# Mutating a minibinder against a cyanobacterial effector-associated domain-containing protein

The target is an effector-associated domain-containing protein from Cyanophyceae.

Target sequence: MSAIERLTLIQTLNRLPTAQFNELVMALNPPGGILPSNLAAQGDRTPVLLQWVEGPTGPGLPQLQTLLNLILHPGVQSLDSPSETTSAPAKTTGQSSSRRSFYERQLAQLEEELTAVEGDMETAANESTRMKLEKKAEQLLDKIETLNAKLNEL

Starting binder sequence: SNAEEKEEATQELYDEVMFMRDLFLKDLDDEDIDMSDLRLLQRQLGNLFQYVLEFLEEHSIDALKNKKMQEIFKMMFELMSMIQKKMKKVSN

Backbone model:
């Protein structure tokens, strides 16, 4: 990406309404601690966001631009234009690999949360708290079973 | 044809996002939902966004010119809005 395109992107991000900027940040899902808190000025958050997006662990500027365009143009009414078709690039991992990784990430997060809930049940101060934690654990187990069934269909 | 395969894959993705949407909505309807639950939903929705963006890249799809992809993104942004509203309500 050229320096002019990057500057234009910075200006666009700085001028976004706060609600749309927050939508973009949440969709990009940066690791905790990367961005200054949402109490910081948006102009201070933009450079850090871009640094992360462009970094080795970031999603890349193309994904940022795609999300930004979708936020700015929800429900574009020029759908009468035919979709552009391009040749698929050579696959290195395939669609099922990306799908499998998605479900594995979902499951890992659910299992981590279940472990935390089980630990909290051991130290619950009263029966009301423990019963709420038991309900949460049952819900997490149900979701884990459901997503494992999906993963096994792959 | 290649266009048919791309459309079938997109329909499968749409159904998959609907499946995930139903799971998110079930959690959001829980009266006892708390902030830790909502933060987990945010992380899992972020993973879904990443997955859909990887799909666009792998199939070379321009989301701005694809109605079904726009519907997929609309569903995901609506979920994001619902989670944010619940977080504000829970934090009162």
């Amino acid at each position: 990406m050229s320096a002019i395109e990057r500057l234009t992107l910075i200006q666009t991000l700085n001028r976004l309404p706060t609600a749309q900027f927050n939508e973009l940040v949440m969709a990009l899902n940066p690791p905790g601690g990367i961005l200054p808190s949402n109490l910081a000025a948006q102009g201070d958050r933009t450079p850090v966001l871009l640094q992360w997006v462009e970094g080795p662990t970031g999603p890349g500027l193309p994904q940022l631009q795609t999300l930004l365009n979708l936020i700015l143009h929800p429900g574009v009414q020029s759908l009468d234009s035919p979709s552009e078709t391009t040749s698929a690039p050579a696959k290195t991992t395939g669609q099922s690999s990306s799908r499998r990784s998605f479900y594995e990430r979902q499951l890992a997060q659910l299992e981590e949360e279940l472990t935390a809930v089980e630990g909290d049940m051991e130290t619950a101060a009263n029966e009301s708290t423990r019963m709420k934690l038991e309900k949460k654990a049952e819900q997490l187990l149900d979701k884990i079973e459901t997503l494992n069934a999906k993963l096994n269909e792959l | 044809s290649n266009a048919e395969e791309k459309e079938e894959a997109t329909q499968e993705l749409y159904d998959e996002v609907m499946f995930m949407r139903d799971l998110f909505l079930k959690d959001l309807d829980d009266e006892d939902i708390d902030m830790s639950d909502l933060r987990l939903l945010q992380r899992q929705l972020g993973n879904l966004f990443q997955y859909v963006l990887e799909f666009l890249e792998e199939h070379s799809i321009d989301a701005l010119k694809n109605k079904k992809m726009q519907e997929i993104f609309k569903m995901m942004f609506e979920l994001m809005s619902m989670i944010q509203k619940k977080m504000k309500k829970v934090s009162n």

All structures and binding outcomes described here are computational predictions, not measurements.

## Step 1: R43L+Y51Q

R43L+Y51Q, in the binder's second helix, ranks lower than the starting design, which remains the current lead. Binder Tyr51 lies against target Ser98, Arg99 and Phe102 and hydrogen-bonds to Arg99, whereas the glutamine contacts Phe102 and Arg105. Leu43 settles against target Gln109, which the arginine only grazes.

The binder also shifts, and its Glu12 and Glu16 lose polar links to target Arg99 and Tyr103, respectively. Removing the broad aromatic ring is a plausible cause, but neither mutation is tested alone.

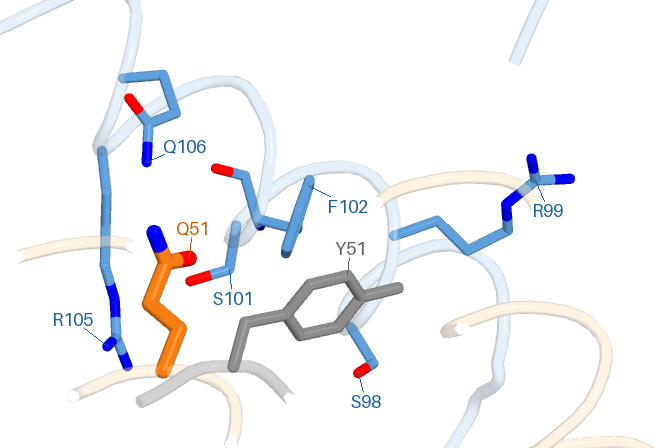
Y51Q near target Ser98, Arg99, Phe102 and Arg105, with the old side chain gray, the new one orange and target residues blue. The close-ups each come from a single predicted structure, whose polar contacts are dashed; the text follows the consensus of the predictions, so the two can differ.

## Step 2: F19E+M80A

With F19E+M80A, the design is predicted to bind more tightly and becomes the current lead. In the binder's first helix, Phe19 rests on target Thr146, Leu147 and Lys150; glutamate trades that packing for a salt bridge to Lys150. In the third helix, Ala80 keeps methionine's contacts with target Glu23 and Met26 but no longer reaches Ala27.

Nearby, binder Gln84 gains a hydrogen bond to the backbone of target Ala19. Charge pairing, a closer fit around the small alanine, or both could account for the gain.

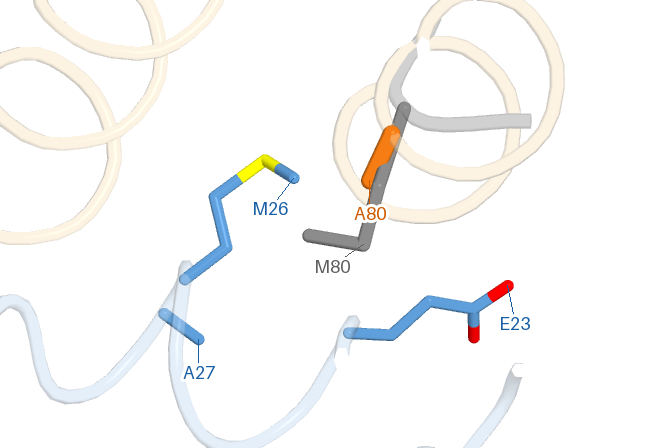
M80A beside target Glu23, Met26 and Ala27.

## Step 3: D37E+L40E

The second-helix pair D37E+L40E weakens predicted binding and is dropped. Binder Asp37 forms a salt bridge with target Lys136; the longer glutamate merely leans on that lysine, and binder Ser36 loses its hydrogen bond to it. Glu40 hydrogen-bonds to target Gln109 but puts a negative charge beside target Glu113, where leucine is neutral. Either this repulsion or the loosened hold on Lys136 may be responsible.

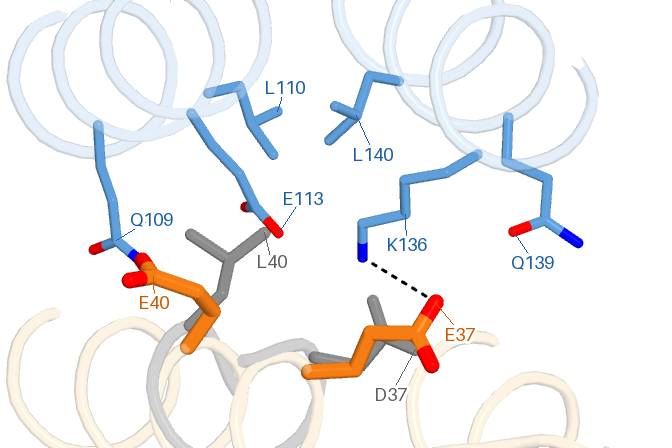
D37E+L40E with target Gln109, Glu113 and Lys136.

## Step 4: L40F

L40F ranks about level with the current lead, so leucine stays. The ring keeps the contacts with target Gln109 and Glu113 and extends to Leu110 and Leu140, while binder Ser36 again loses its hydrogen bond to target Lys136. There appears to be room for a larger hydrophobic group, but filling it brings no net advantage.

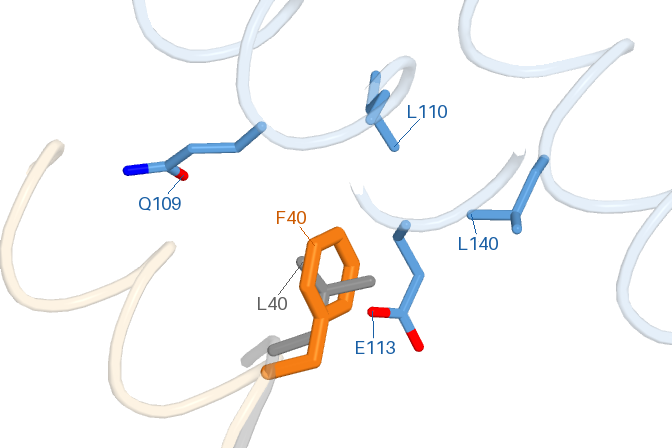
L40F among target Gln109, Leu110, Glu113 and Leu140.

## Step 5: E12Q

Predicted binding is essentially unchanged by E12Q, in the first helix, and the mutation is not kept. Although binder Glu12 pairs with target Arg99 in the starting design, in the current lead it only skims Gln95 and Arg99. Glutamine's contact with Arg99 is similarly faint, which may explain why removing the charge matters little.

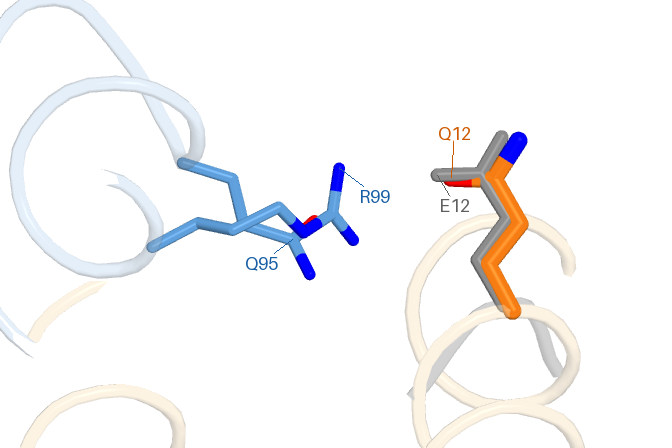
E12Q near target Gln95 and Arg99.

## Step 6: N47L

N47L, midway along the second helix, leaves the ranking much as it is and is set aside. Binder Asn47 sits against target Phe102 and Arg105 and hydrogen-bonds to Gln106 and Gln109. Leucine, similar in size, touches the same residues without those bonds, suggesting that packing can stand in for polar contacts here.

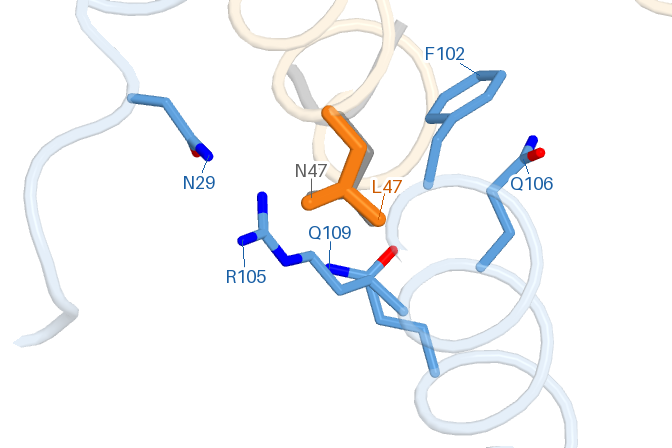
N47L with target Phe102, Arg105, Gln106 and Gln109.

## Step 7: E5I+S60T

The combination E5I+S60T ranks about the same, and the current lead stands. In the first helix, Ile5 still touches target Lys91 but cannot form glutamate's salt bridge. In a binder loop, Ser60 brushes target Glu84, while threonine finds no lasting partner. Neither original contact seems essential.

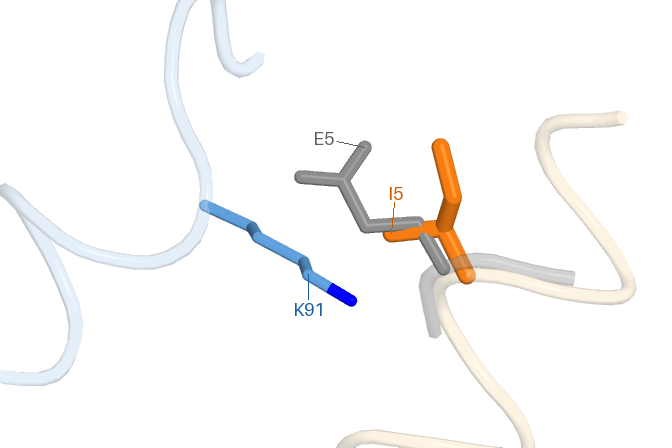
E5I beside target Lys91.

## Step 8: A3E

A3E makes no appreciable difference to predicted binding and is not carried forward. At this position near the binder's amino terminus, neither alanine nor glutamate engages the target consistently, so the added charge apparently has nothing to pair with.

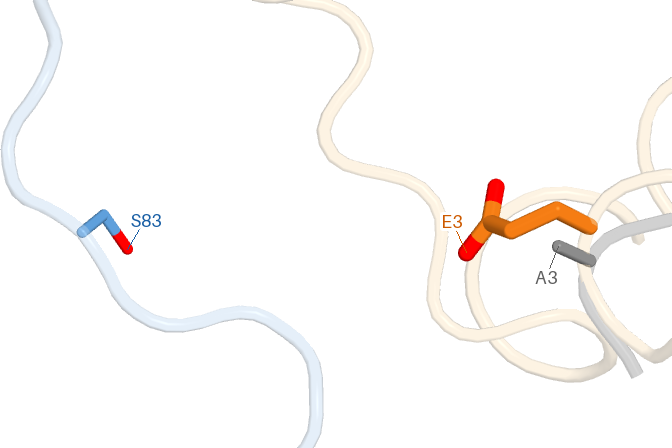
A3E with target Ser83.

## Step 9: A9G+Q84F

The design carrying A9G+Q84F is predicted to bind more weakly and is discarded. Gln84, in the binder's third helix, hydrogen-bonds to target Asn22 and the backbone of Ala19. Phenylalanine lies against Asn22 and Met26 but cannot replace those bonds. Binder Leu64 and Phe73 also lose touch with target Asn69 and Leu67, respectively.

Binder position 9 hardly reaches target Gln95 in either form, yet glycine can destabilize a helix, so either mutation could contribute.

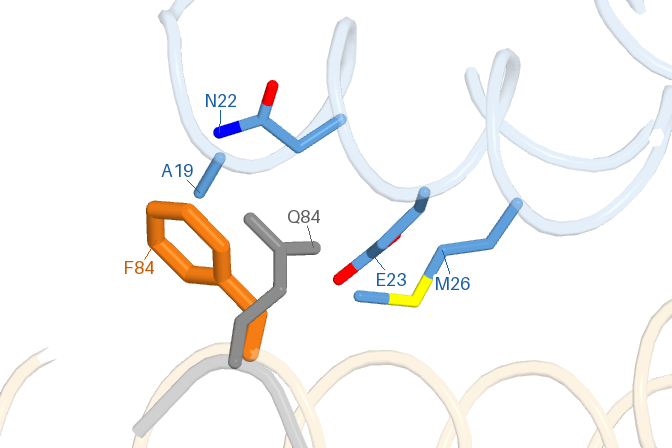
Q84F near target Ala19, Asn22, Glu23 and Met26.

## Step 10: N47H

N47H ranks alongside the current lead, and asparagine is retained. Histidine preserves the packing against target Phe102 and Arg105 and the hydrogen bond to Gln106, but not the bond to Gln109. Binder Gln50 gains a hydrogen bond to the backbone of target Ala27. Together with N47L, this suggests that occupying the site may matter more than its exact hydrogen bonding.

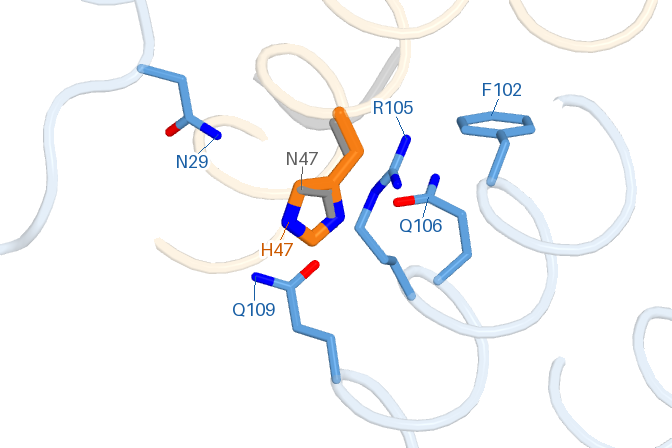
N47H among target Phe102, Arg105, Gln106 and Gln109.

## Step 11: L53F

L53F, in the second helix, ranks higher and joins F19E+M80A in the current lead. Leucine contacts target Gln63 and Leu67; the larger ring keeps both and reaches Thr66. Binder Phe49 and Phe77 also close on target Leu67, although Phe77 leaves target Glu23 and binder Leu45 leaves target Met26. The likely benefit is a snugger aromatic cluster around the nonpolar side chain of Leu67.

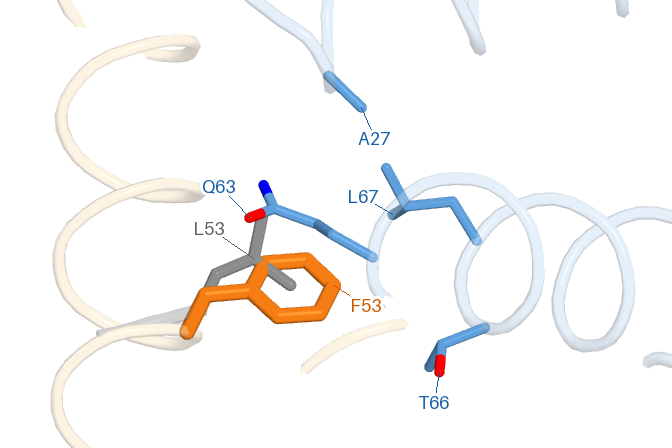
L53F with target Ala27, Gln63, Thr66 and Leu67.

## Step 12: E78S

With E78S, predicted binding holds steady, and the current lead is unchanged. Neither side chain at this third-helix position has a persistent target partner, which fits the result. Binder Asp37 comes near the like-charged target Glu113 without evident penalty.

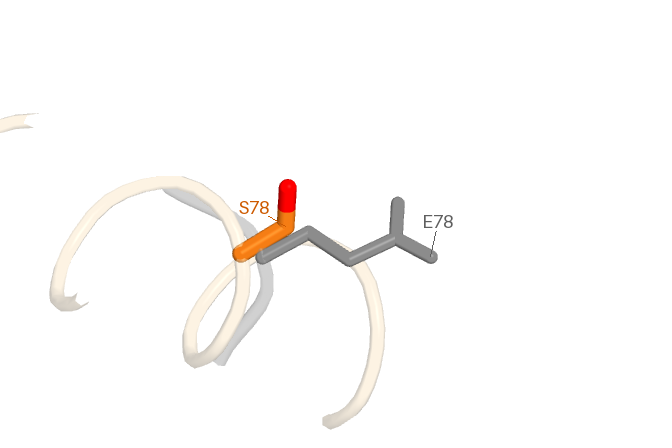
E78S, with no target residue close enough to be drawn.

## Step 13: H59Y

H59Y ranks neither clearly higher nor lower and is not adopted. His59, at the end of the binder's second helix, hydrogen-bonds to target Gln95, whereas tyrosine makes no stable contact. The bond from binder Glu58 to target Ser98 also disappears, so these polar links appear dispensable.

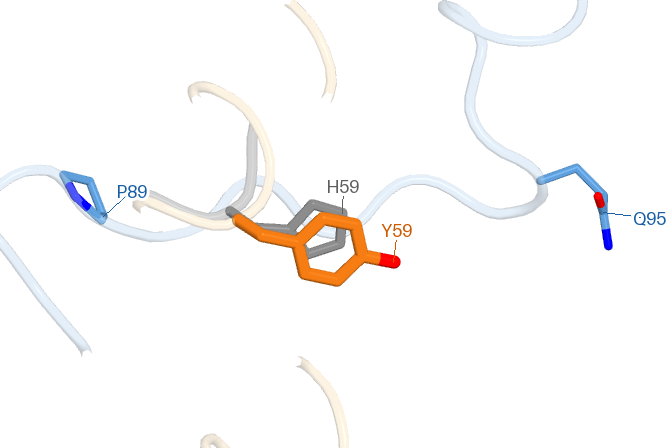
H59Y near target Pro89 and Gln95.

## Step 14: L48V

The second-helix mutation L48V is predicted to bind about as tightly as the current lead, which keeps its leucine. Both side chains contact target Phe102, and the shorter one seems sufficient. Elsewhere, small changes may offset one another: binder Gln44 gains contact with target Leu110, while binder Glu16 loses its hydrogen bond to target Tyr103.

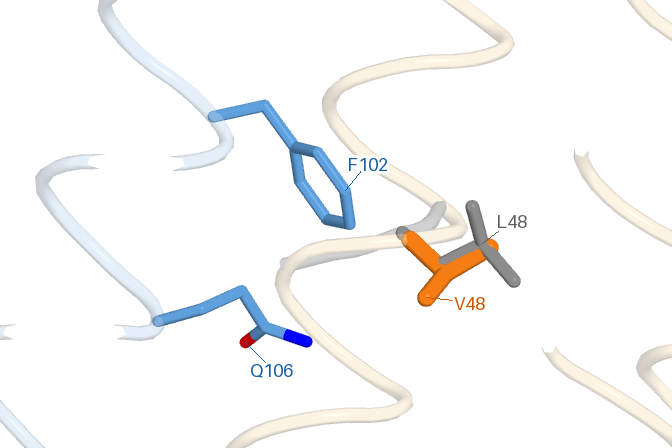
L48V beside target Phe102 and Gln106.

## Step 15: E16D

E16D, in the first helix, has no real effect on the ranking and is left out. Aspartate retains glutamate's salt bridge to target Arg99 and hydrogen bond to Tyr103, and also rests against that tyrosine. Either acid seems to serve, even though other links, including the salt bridge from binder Arg43 to target Glu113, are lost.

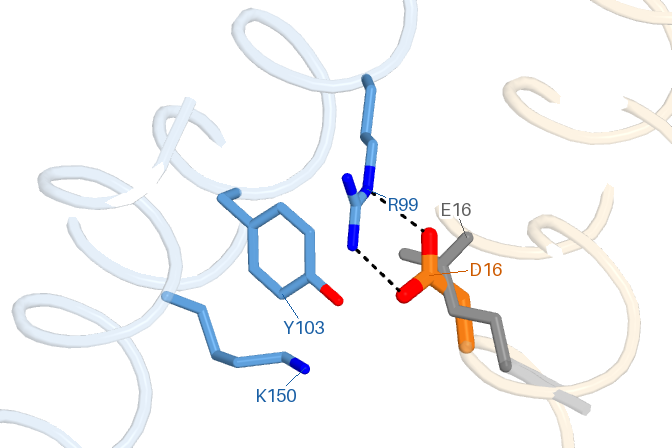
E16D with target Arg99, Tyr103 and Lys150.

## Step 16: L13M+S91A

L13M+S91A ranks on a par with the current lead and does not replace it. These positions, in the binder's first and third helices, have no sustained contact with the target before or after mutation, consistent with the neutral outcome.

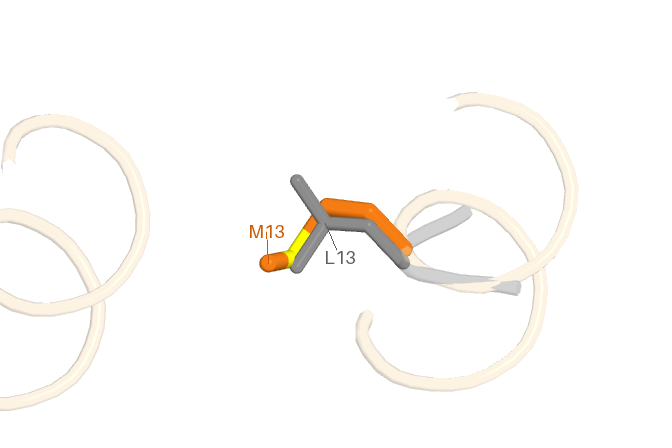
L13M, with no target residue near enough to show.

## The final design

The best design carries F19E+L53F+M80A. It ranks far higher than the starting design, and its interface is predicted with confidence.

Final sequence: SNAEEKEEATQELYDEVMEMRDLFLKDLDDEDIDMSDLRLLQRQLGNLFQYVFEFLEEHSIDALKNKKMQEIFKMMFELASMIQKKMKKVSN

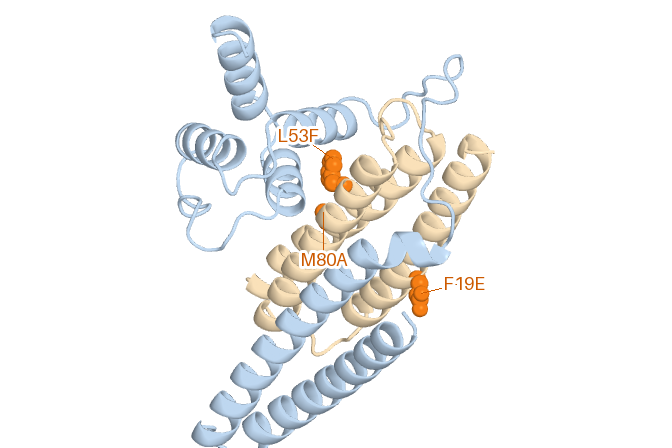
The final complex, with the target pale blue, the binder pale orange and the side chains changed by F19E+L53F+M80A as orange spheres.

## What this target wants from a binder

The predictions favor hydrophobic packing around target Leu67 and Phe102. Binder Phe49, Phe53, Phe73 and Phe77 gather at Leu67, and phenylalanine at 53 is the only gain traced to a single mutation. Binder Met20, Asn47, Leu48 and Tyr51 cover Phe102, with leucine or histidine tolerated at 47 and valine at 48.

They also favor acids facing the target's basic residues. Binder Glu16 meets target Arg99, binder Glu19 meets target Lys150, and binder aspartates between positions 27 and 37 pair with target Lys135, Lys136 and Lys143. On the binder's third helix, the preferred design has a small residue at 80, tested only together with Glu19, and a hydrogen-bonding glutamine at 84. Position 40 accepts leucine or phenylalanine.

Changes to avoid, each seen only within a lower-ranking pair, include removing the ring at binder position 51, placing an acid at 40 beside target Glu113, and replacing the amide at binder position 84 with a nonpolar ring. The mutations tried away from the interface offer no predicted gain.